The binder covers a mixed surface on an ISXO2-like transposase domain-containing protein from bacteria: one face of a helix, a neighbouring patch of strands, and a polar loop rich in basic residues.

Target sequence: MTAGTIFEKTRTPLRVWLAAAWYLTNQKQGVSALGLQRVLGLGSYQTAWTMLHRLRRAMVRPGREQLKGLVEVDETYLAITDRRNPISPKGRKSSTSKVLVVMAVEMLDPKGFGRIRLRRIANDSAACVIPFVEEVIEPGAQVRTDGSAAYLTLKDLGFVHQRTVMLGSNVPAHVSMAGVHRVAALVQRWILGTHHGSVQPEHLDAYLDEFVFRFNRRTSNSRGMLFYRLLQQAVVTAPVTYRDVVKKA

Starting sequence of the 70-residue minibinder: SEEEENLRELERYYRMLQELYRETEREKREDGDPDKQAEYRDMLRSLSNSANAFREMIAEAKEKIRRARQ

Computed backbone of the complex, before any changes:
Amino acid sequence: MTAGTIFEKTRTPLRVWLAAAWYLTNQKQGVSALGLQRVLGLGSYQTAWTMLHRLRRAMVRPGREQLKGLVEVDETYLAITDRRNPISPKGRKSSTSKVLVVMAVEMLDPKGFGRIRLRRIANDSAACVIPFVEEVIEPGAQVRTDGSAAYLTLKDLGFVHQRTVMLGSNVPAHVSMAGVHRVAALVQRWILGTHHGSVQPEHLDAYLDEFVFRFNRRTSNSRGMLFYRLLQQAVVTAPVTYRDVVKKA
Amino acid sequence: SEEEENLRELERYYRMLQELYRETEREKREDGDPDKQAEYRDMLRSLSNSANAFREMIAEAKEKIRRARQ
Repeated sequence: MTAGTIFEKTRTPLRVWLAAAWYLTNQKQGVSALGLQRVLGLGSYQTAWTMLHRLRRAMVRPGREQLKGLVEVDETYLAITDRRNPISPKGRKSSTSKVLVVMAVEMLDPKGFGRIRLRRIANDSAACVIPFVEEVIEPGAQVRTDGSAAYLTLKDLGFVHQRTVMLGSNVPAHVSMAGVHRVAALVQRWILGTHHGSVQPEHLDAYLDEFVFRFNRRTSNSRGMLFYRLLQQAVVTAPVTYRDVVKKA
Repeated sequence: SEEEENLRELERYYRMLQELYRETEREKREDGDPDKQAEYRDMLRSLSNSANAFREMIAEAKEKIRRARQ
């Protein structure tokens, strides 16, 4: 069995894949499958959707540099709509309309936000949030959280834990944790706008990976650099098959 | 204009979040499972936080439009 690449078993020509990658990286707000289908003249929505899904998987670089310095961490529910279970007053269960996402946001001195990481999690327990922090944040970093007990072990794991307790404070929560509040709003807008809320829960991580890729490169002045980064990641993070070497799809 | 289109999009998303909030309130009442009540409260808090953020973005967009017309 040949190890898969993002191009495994595709009948779509490589030039179309390159055009898709170029279009995806040159759109400020991202790309819907319908939009991609229209621009490239693809024969089916399923083809466009599959291409986007595979490109999004390539946006995750193995061994990404950990976040450092001061990092805010919090969870939020994001509104999504499973196309098969549209938002309505009848019969829908909460699991198809809201999903829990943990966020990590670098806070720059004196102002501004640096890089981010996002991940869907099952619940807000330590078992779900601590592995995320250990994976994405450099040991020794200052980690700012709300008062949740789930983060109390961070100091034992080599982090400098700054716990925000809002008891008696006149400072609104969105001011004291401004980074995660801003990122949560931007992700929610992106899902509603670009994807019209139509993100299936089982595919959410791929969409989050695209947002992270775009956000962490938002200050780049070169669209070509985003394109080259995506292609570099697609080739390096996916095994090169014998078919790829002899240029057969 | 681009900023006027941005404002219209933000207002639409704000209304969608308000509807989702009301839907989630109904789900909380109808579910009745005491083990899920904390989860519903967290969902409602998240939706409220999102709606408030959109309200702020709407206010910013309206101010930009007002300044551009001076």

All structures described here, and every gain or loss, are computational estimates rather than measurements.

Two binder helices form the interface. The first runs from the target's helical face, around Arg189 and Leu192, to its strand residue Lys98. The second lies against Thr76 and Tyr77 and reaches back to the helical face. Each candidate is compared with the parent sequence, the best design up to that point, and only improvements are carried forward.

The first candidate carries N6S, which shortens a first-helix asparagine that hydrogen-bonds to the target's Arg189. The mutation is expected to hurt. No reliable bound arrangement emerges, so the cause is uncertain, but serine may be too short to reach the arginine.

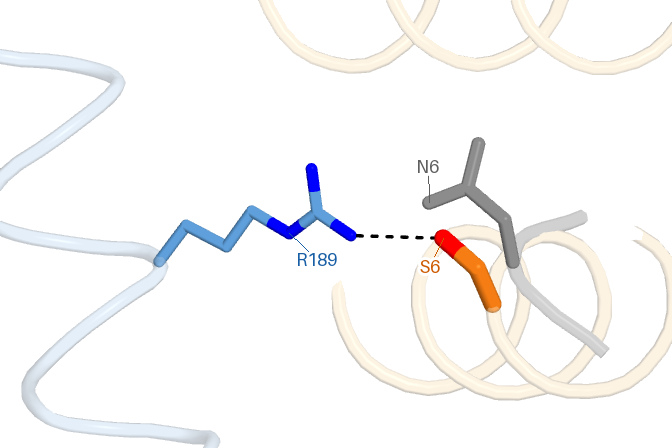
N6S beside target Arg189, with the old side chain in gray, the new one in orange and target residues in blue. Here and below, any dashes link polar atoms that lie close in one sampled model; some don't hold up in repeat predictions, and the text doesn't count them.

On the second helix, M57F replaces a methionine that only grazes the target's Ala185. This is expected to help, and Phe57 enters the parent sequence. The ring rests against both Ala185 and Arg189, probably offering a broader nonpolar surface to the alanine's methyl group and the arginine's long stem. Elsewhere, binder Tyr13 gains a hydrogen bond to the backbone of target Leu192, and binder Leu20 gains contact with Lys98.

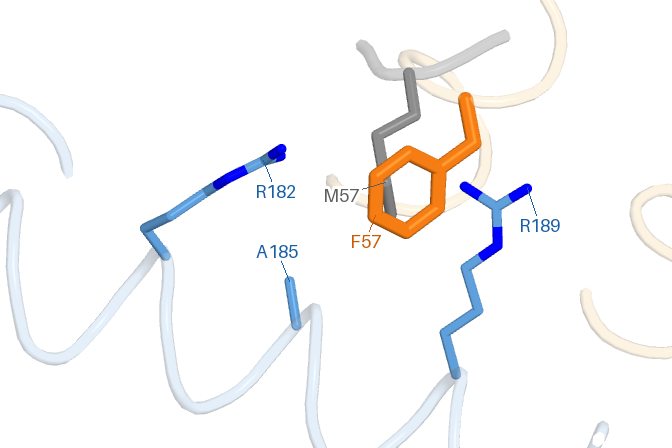
M57F with target Arg182, Ala185 and Arg189.

Binder Met43, also on the second helix, lies against the target's Tyr77 and Lys98. M43L keeps the position hydrophobic and adds a branch. It is expected to hurt badly, and the binder can no longer be placed with confidence. Methionine's flexible, unbranched chain may fit these neighbours in a way leucine cannot copy.

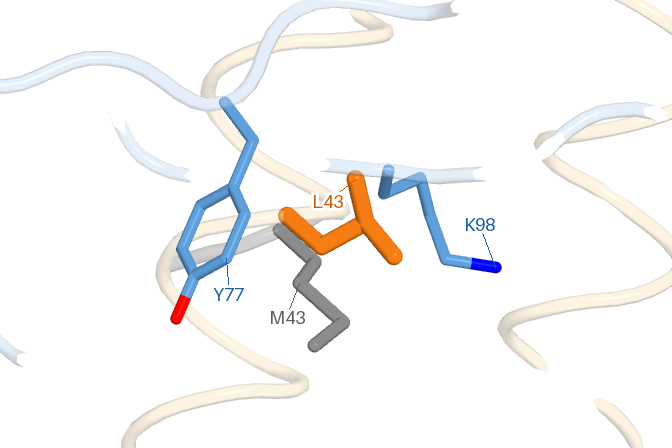
M43L laid onto the parent's pose, with target Tyr77 and Lys98.

L20R puts a charge on the first helix, where leucine touches the target's Ala79, Thr96 and Lys98. The exchange is expected to hurt. Arginine keeps the Thr96 contact and hydrogen-bonds to target Thr81, but gives up the packing against Ala79 and Lys98. The new bond apparently does not repay the cost of a long, positive side chain near a lysine.

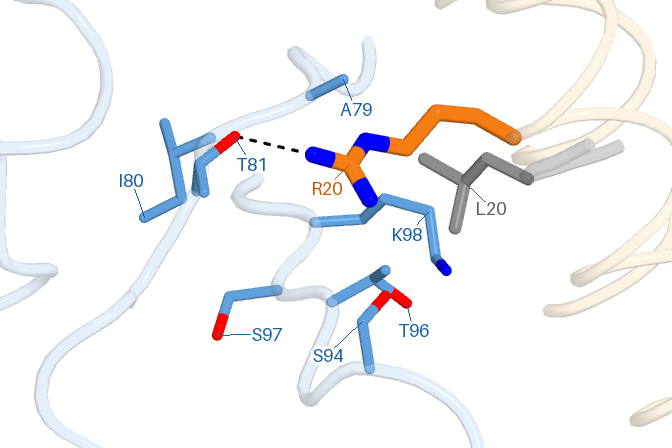
L20R among target Ala79, Thr81, Thr96 and Lys98.

The next candidate combines E23L and N49E. Binder Glu23 brushes Ser94 in the target's loop, while Asn49 rests on His181 in its helix. Together the mutations are expected to hurt greatly. There is no dependable model of this complex, and the blame cannot be divided between them.

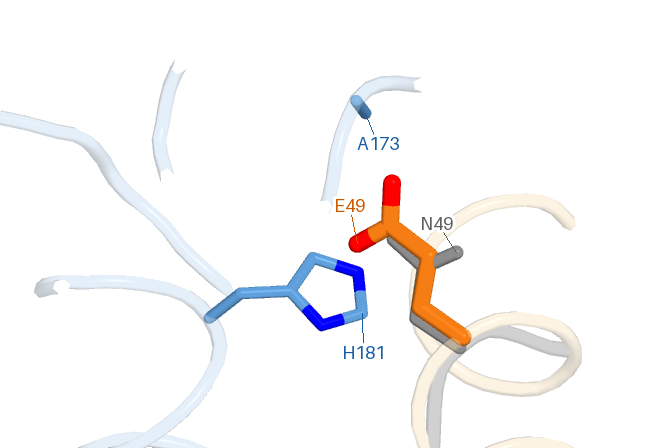
N49E superimposed on the parent's pose, near target Ala173 and His181.

M43V returns to the methionine that contacts target Tyr77 and Lys98. Valine is expected to hurt severely, and it leaves the binding mode unresolved. As with leucine, a shorter, branched side chain plausibly lacks the reach to span both neighbours.

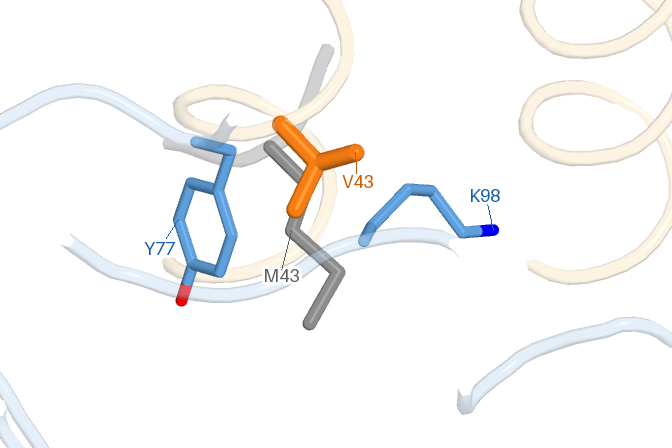
M43V with target Tyr77 and Lys98.

Binder Ser46, on the second helix, hydrogen-bonds to the target's Thr76 and to the backbone of Tyr77, against which it also packs. S46A removes only its hydroxyl. That loss is expected to hurt a great deal. No trustworthy pose results, but alanine's side chain can make neither bond, which suggests that the hydroxyl anchors this helix to the strand.

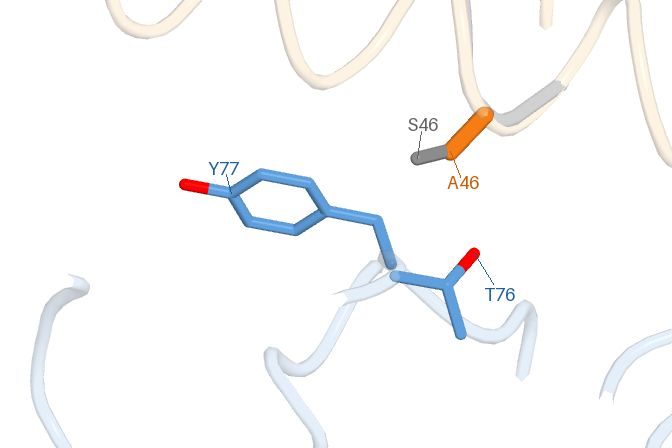
S46A placed on the parent's pose, beside target Thr76 and Tyr77.

L10I and E23K come together on the first helix, one reshaping a leucine that leans on target Arg189, the other reversing a charge at the edge of Ser94. The pair is expected to hurt sharply, and the binder's position becomes uncertain. Lysine could be repelled by the basic loop, although the isoleucine may also contribute.

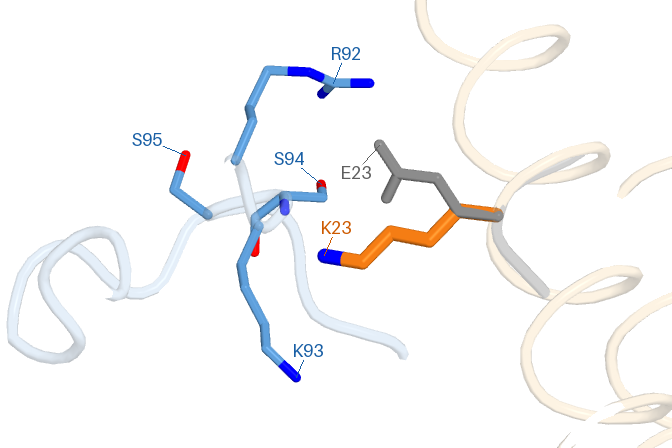
E23K overlaid on the parent's pose, with target Arg92, Lys93, Ser94 and Ser95.

E23T changes that glutamate alone, at its light contact with target Ser94. Threonine is expected to hurt markedly, and no convincing complex is obtained. So faint a contact does not explain the loss. Longer-range attraction between glutamate and the positive loop may matter.

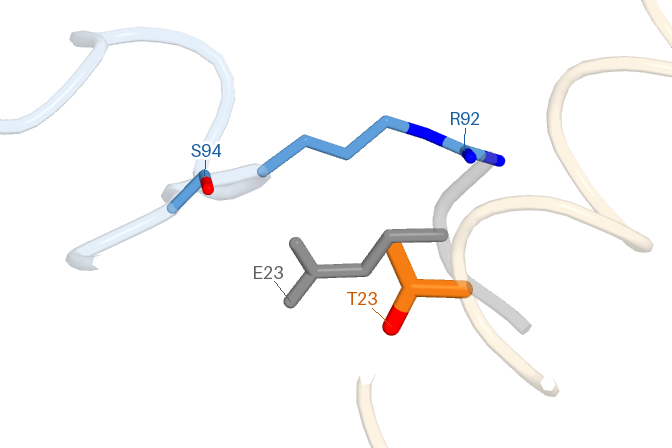
E23T near target Arg92 and Ser94.

With L20Y, an aromatic ring replaces the leucine that meets target Ala79, Thr96 and Lys98. This mutation is expected to hurt badly. The candidate has no well-defined pose, but taken with the arginine result, it suggests limited room at position 20.

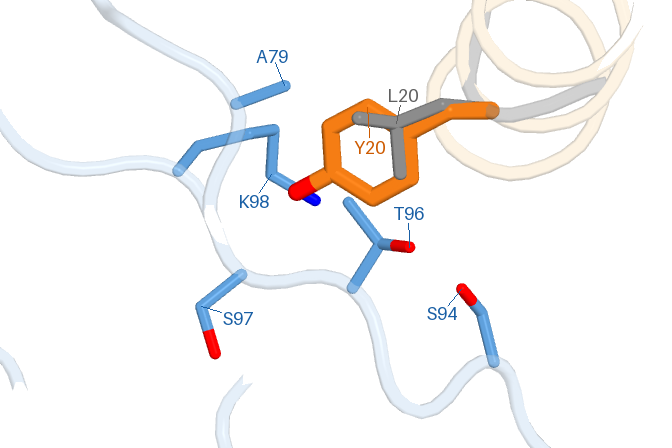
L20Y laid onto the parent's pose, among target Ala79, Thr96 and Lys98.

L47Y enlarges a second-helix leucine that only just reaches the target's Lys98. The substitution is expected to hurt heavily. Without a reliable structure the reason is open, though tyrosine could crowd the strands or disturb the packing between the binder's own helices.

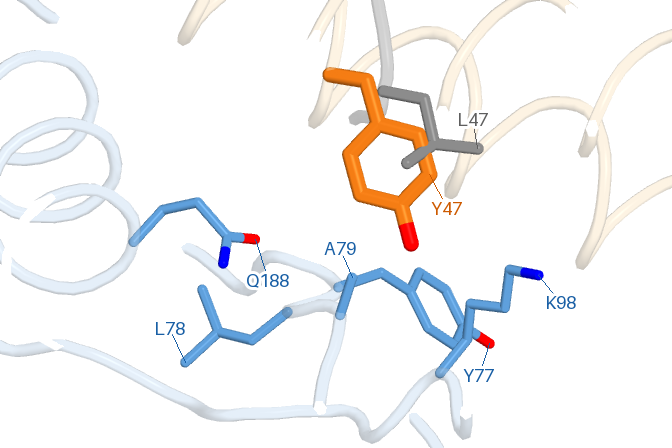
L47Y with target Tyr77, Leu78, Ala79, Lys98 and Gln188.

Another candidate introduces two tyrosines: M43Y, where methionine touches target Tyr77 and Lys98, and F57Y, where phenylalanine touches Ala185 and Arg189. The combination is expected to hurt. Tyr43 retains both neighbours, whereas Tyr57 keeps only Arg189. Target Lys98 also changes partners, gaining a salt bridge with binder Glu39 while losing its contact with Leu20, its hydrogen bond with Thr24 and its salt bridge with Glu27. Either this rearrangement or the lost Ala185 contact could account for the decline.

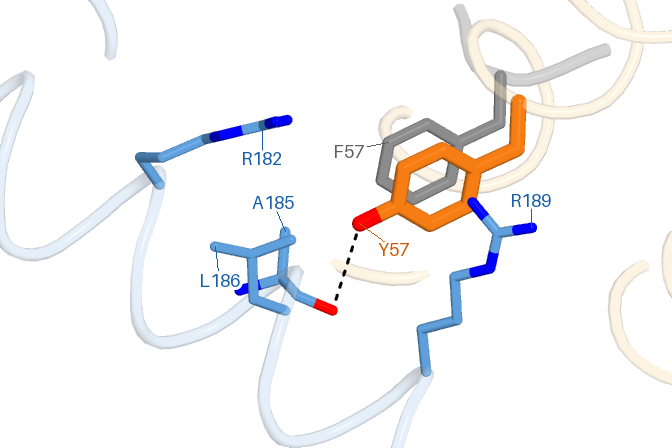
F57Y with target Arg182, Ala185, Leu186 and Arg189.

E23I sets a branched hydrocarbon where glutamate skims the target's Ser94. It is expected to hurt greatly, and the binder cannot be reliably positioned. Since polar threonine and nonpolar isoleucine fare alike, glutamate's charge or length is probably what counts.

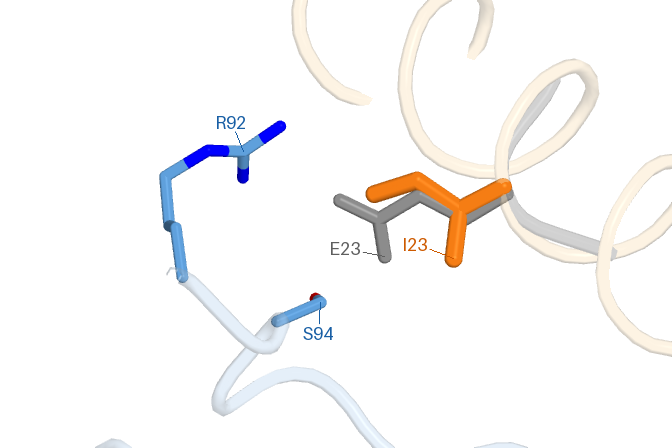
E23I superimposed on the parent's pose, near target Arg92 and Ser94.

Y13Q and D42G alter one helix each. Binder Tyr13 packs against target Leu192 and Gly193 and hydrogen-bonds to the Leu192 backbone. Binder Asp42 rests on target Tyr77, close to the similarly charged Asp124. The pair is expected to help greatly, and both mutations join the parent sequence. Gln13 keeps only the packing with Leu192, Gly42 scarcely meets Tyr77, and binder Leu20 loses its contact with Lys98. Added contact at these sites therefore cannot explain the gain. Relief of repulsion between the aspartates is plausible, but neither mutation is tested alone.

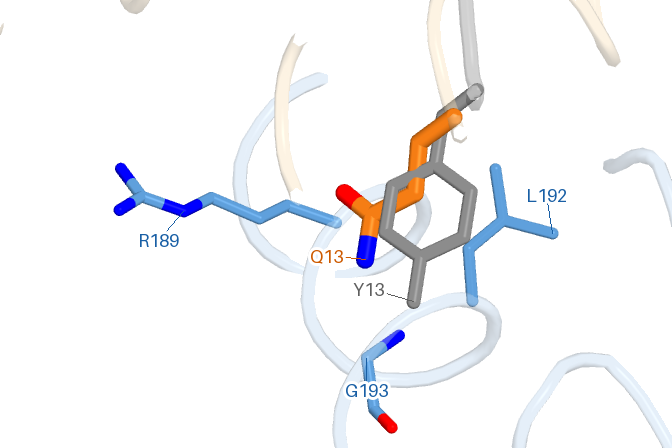
Y13Q with target Arg189, Leu192 and Gly193.

In this new parent, Leu20 makes only glancing contact with target Ala79 and Ser97. L20A trims it to a methyl group. The mutation is expected to help and is kept. Ala20 sits against target Thr96, and a small residue may let the helix settle closer to the target, consistent with the losses for arginine and tyrosine.

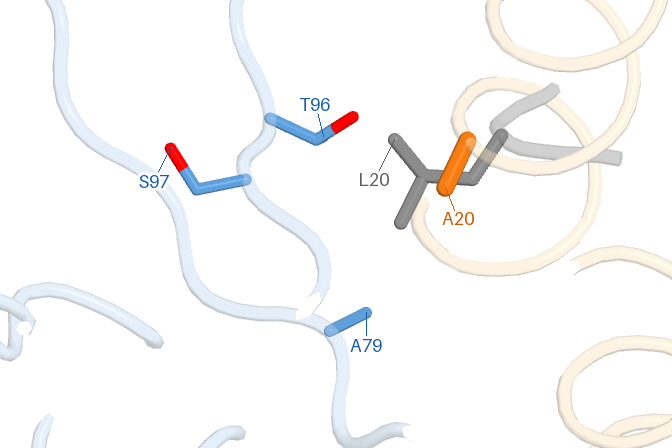
L20A beside target Ala79, Thr96 and Ser97.

The best design overall carries Y13Q, L20A, D42G and M57F. It ranks far above the start, and its interface is predicted with confidence.

Final sequence: SEEEENLRELERQYRMLQEAYRETEREKREDGDPDKQAEYRGMLRSLSNSANAFREFIAEAKEKIRRARQ

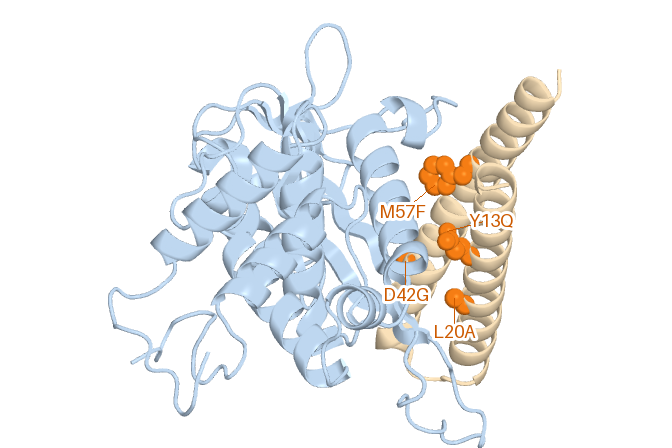
The final complex, with the target in pale blue, the binder in pale orange and the side chains that differ from the start as orange spheres.

On the target's helical face, the predictions favor broad packing. Binder Leu10, Phe54 and Phe57 surround Arg189, with Phe57 also covering Ala185. Binder Gln13, Met16 and Leu17 gather around Leu192, whose backbone accepts a hydrogen bond from Arg12.

On the strands, they favor precise fit: a serine hydroxyl at binder position 46 for Thr76 and the Tyr77 backbone, a flexible methionine at 43 for Tyr77 and Lys98, and a small residue at 20 against Thr96. Binder Thr24, Glu27 and Leu47 hold Lys98.

Toward the basic loop, they favor acidic side chains. In the final model, binder Glu23 hydrogen-bonds to Ser95 and Thr96, and Glu30 forms a salt bridge with Arg92.

The predictions disfavor bulk at binder position 20, tyrosine at 47, leucine or valine at 43, serine in place of Asn6, and the loss of Glu23 or the Ser46 hydroxyl. More tentatively, they argue against a negative charge at position 42, near the target's Asp124.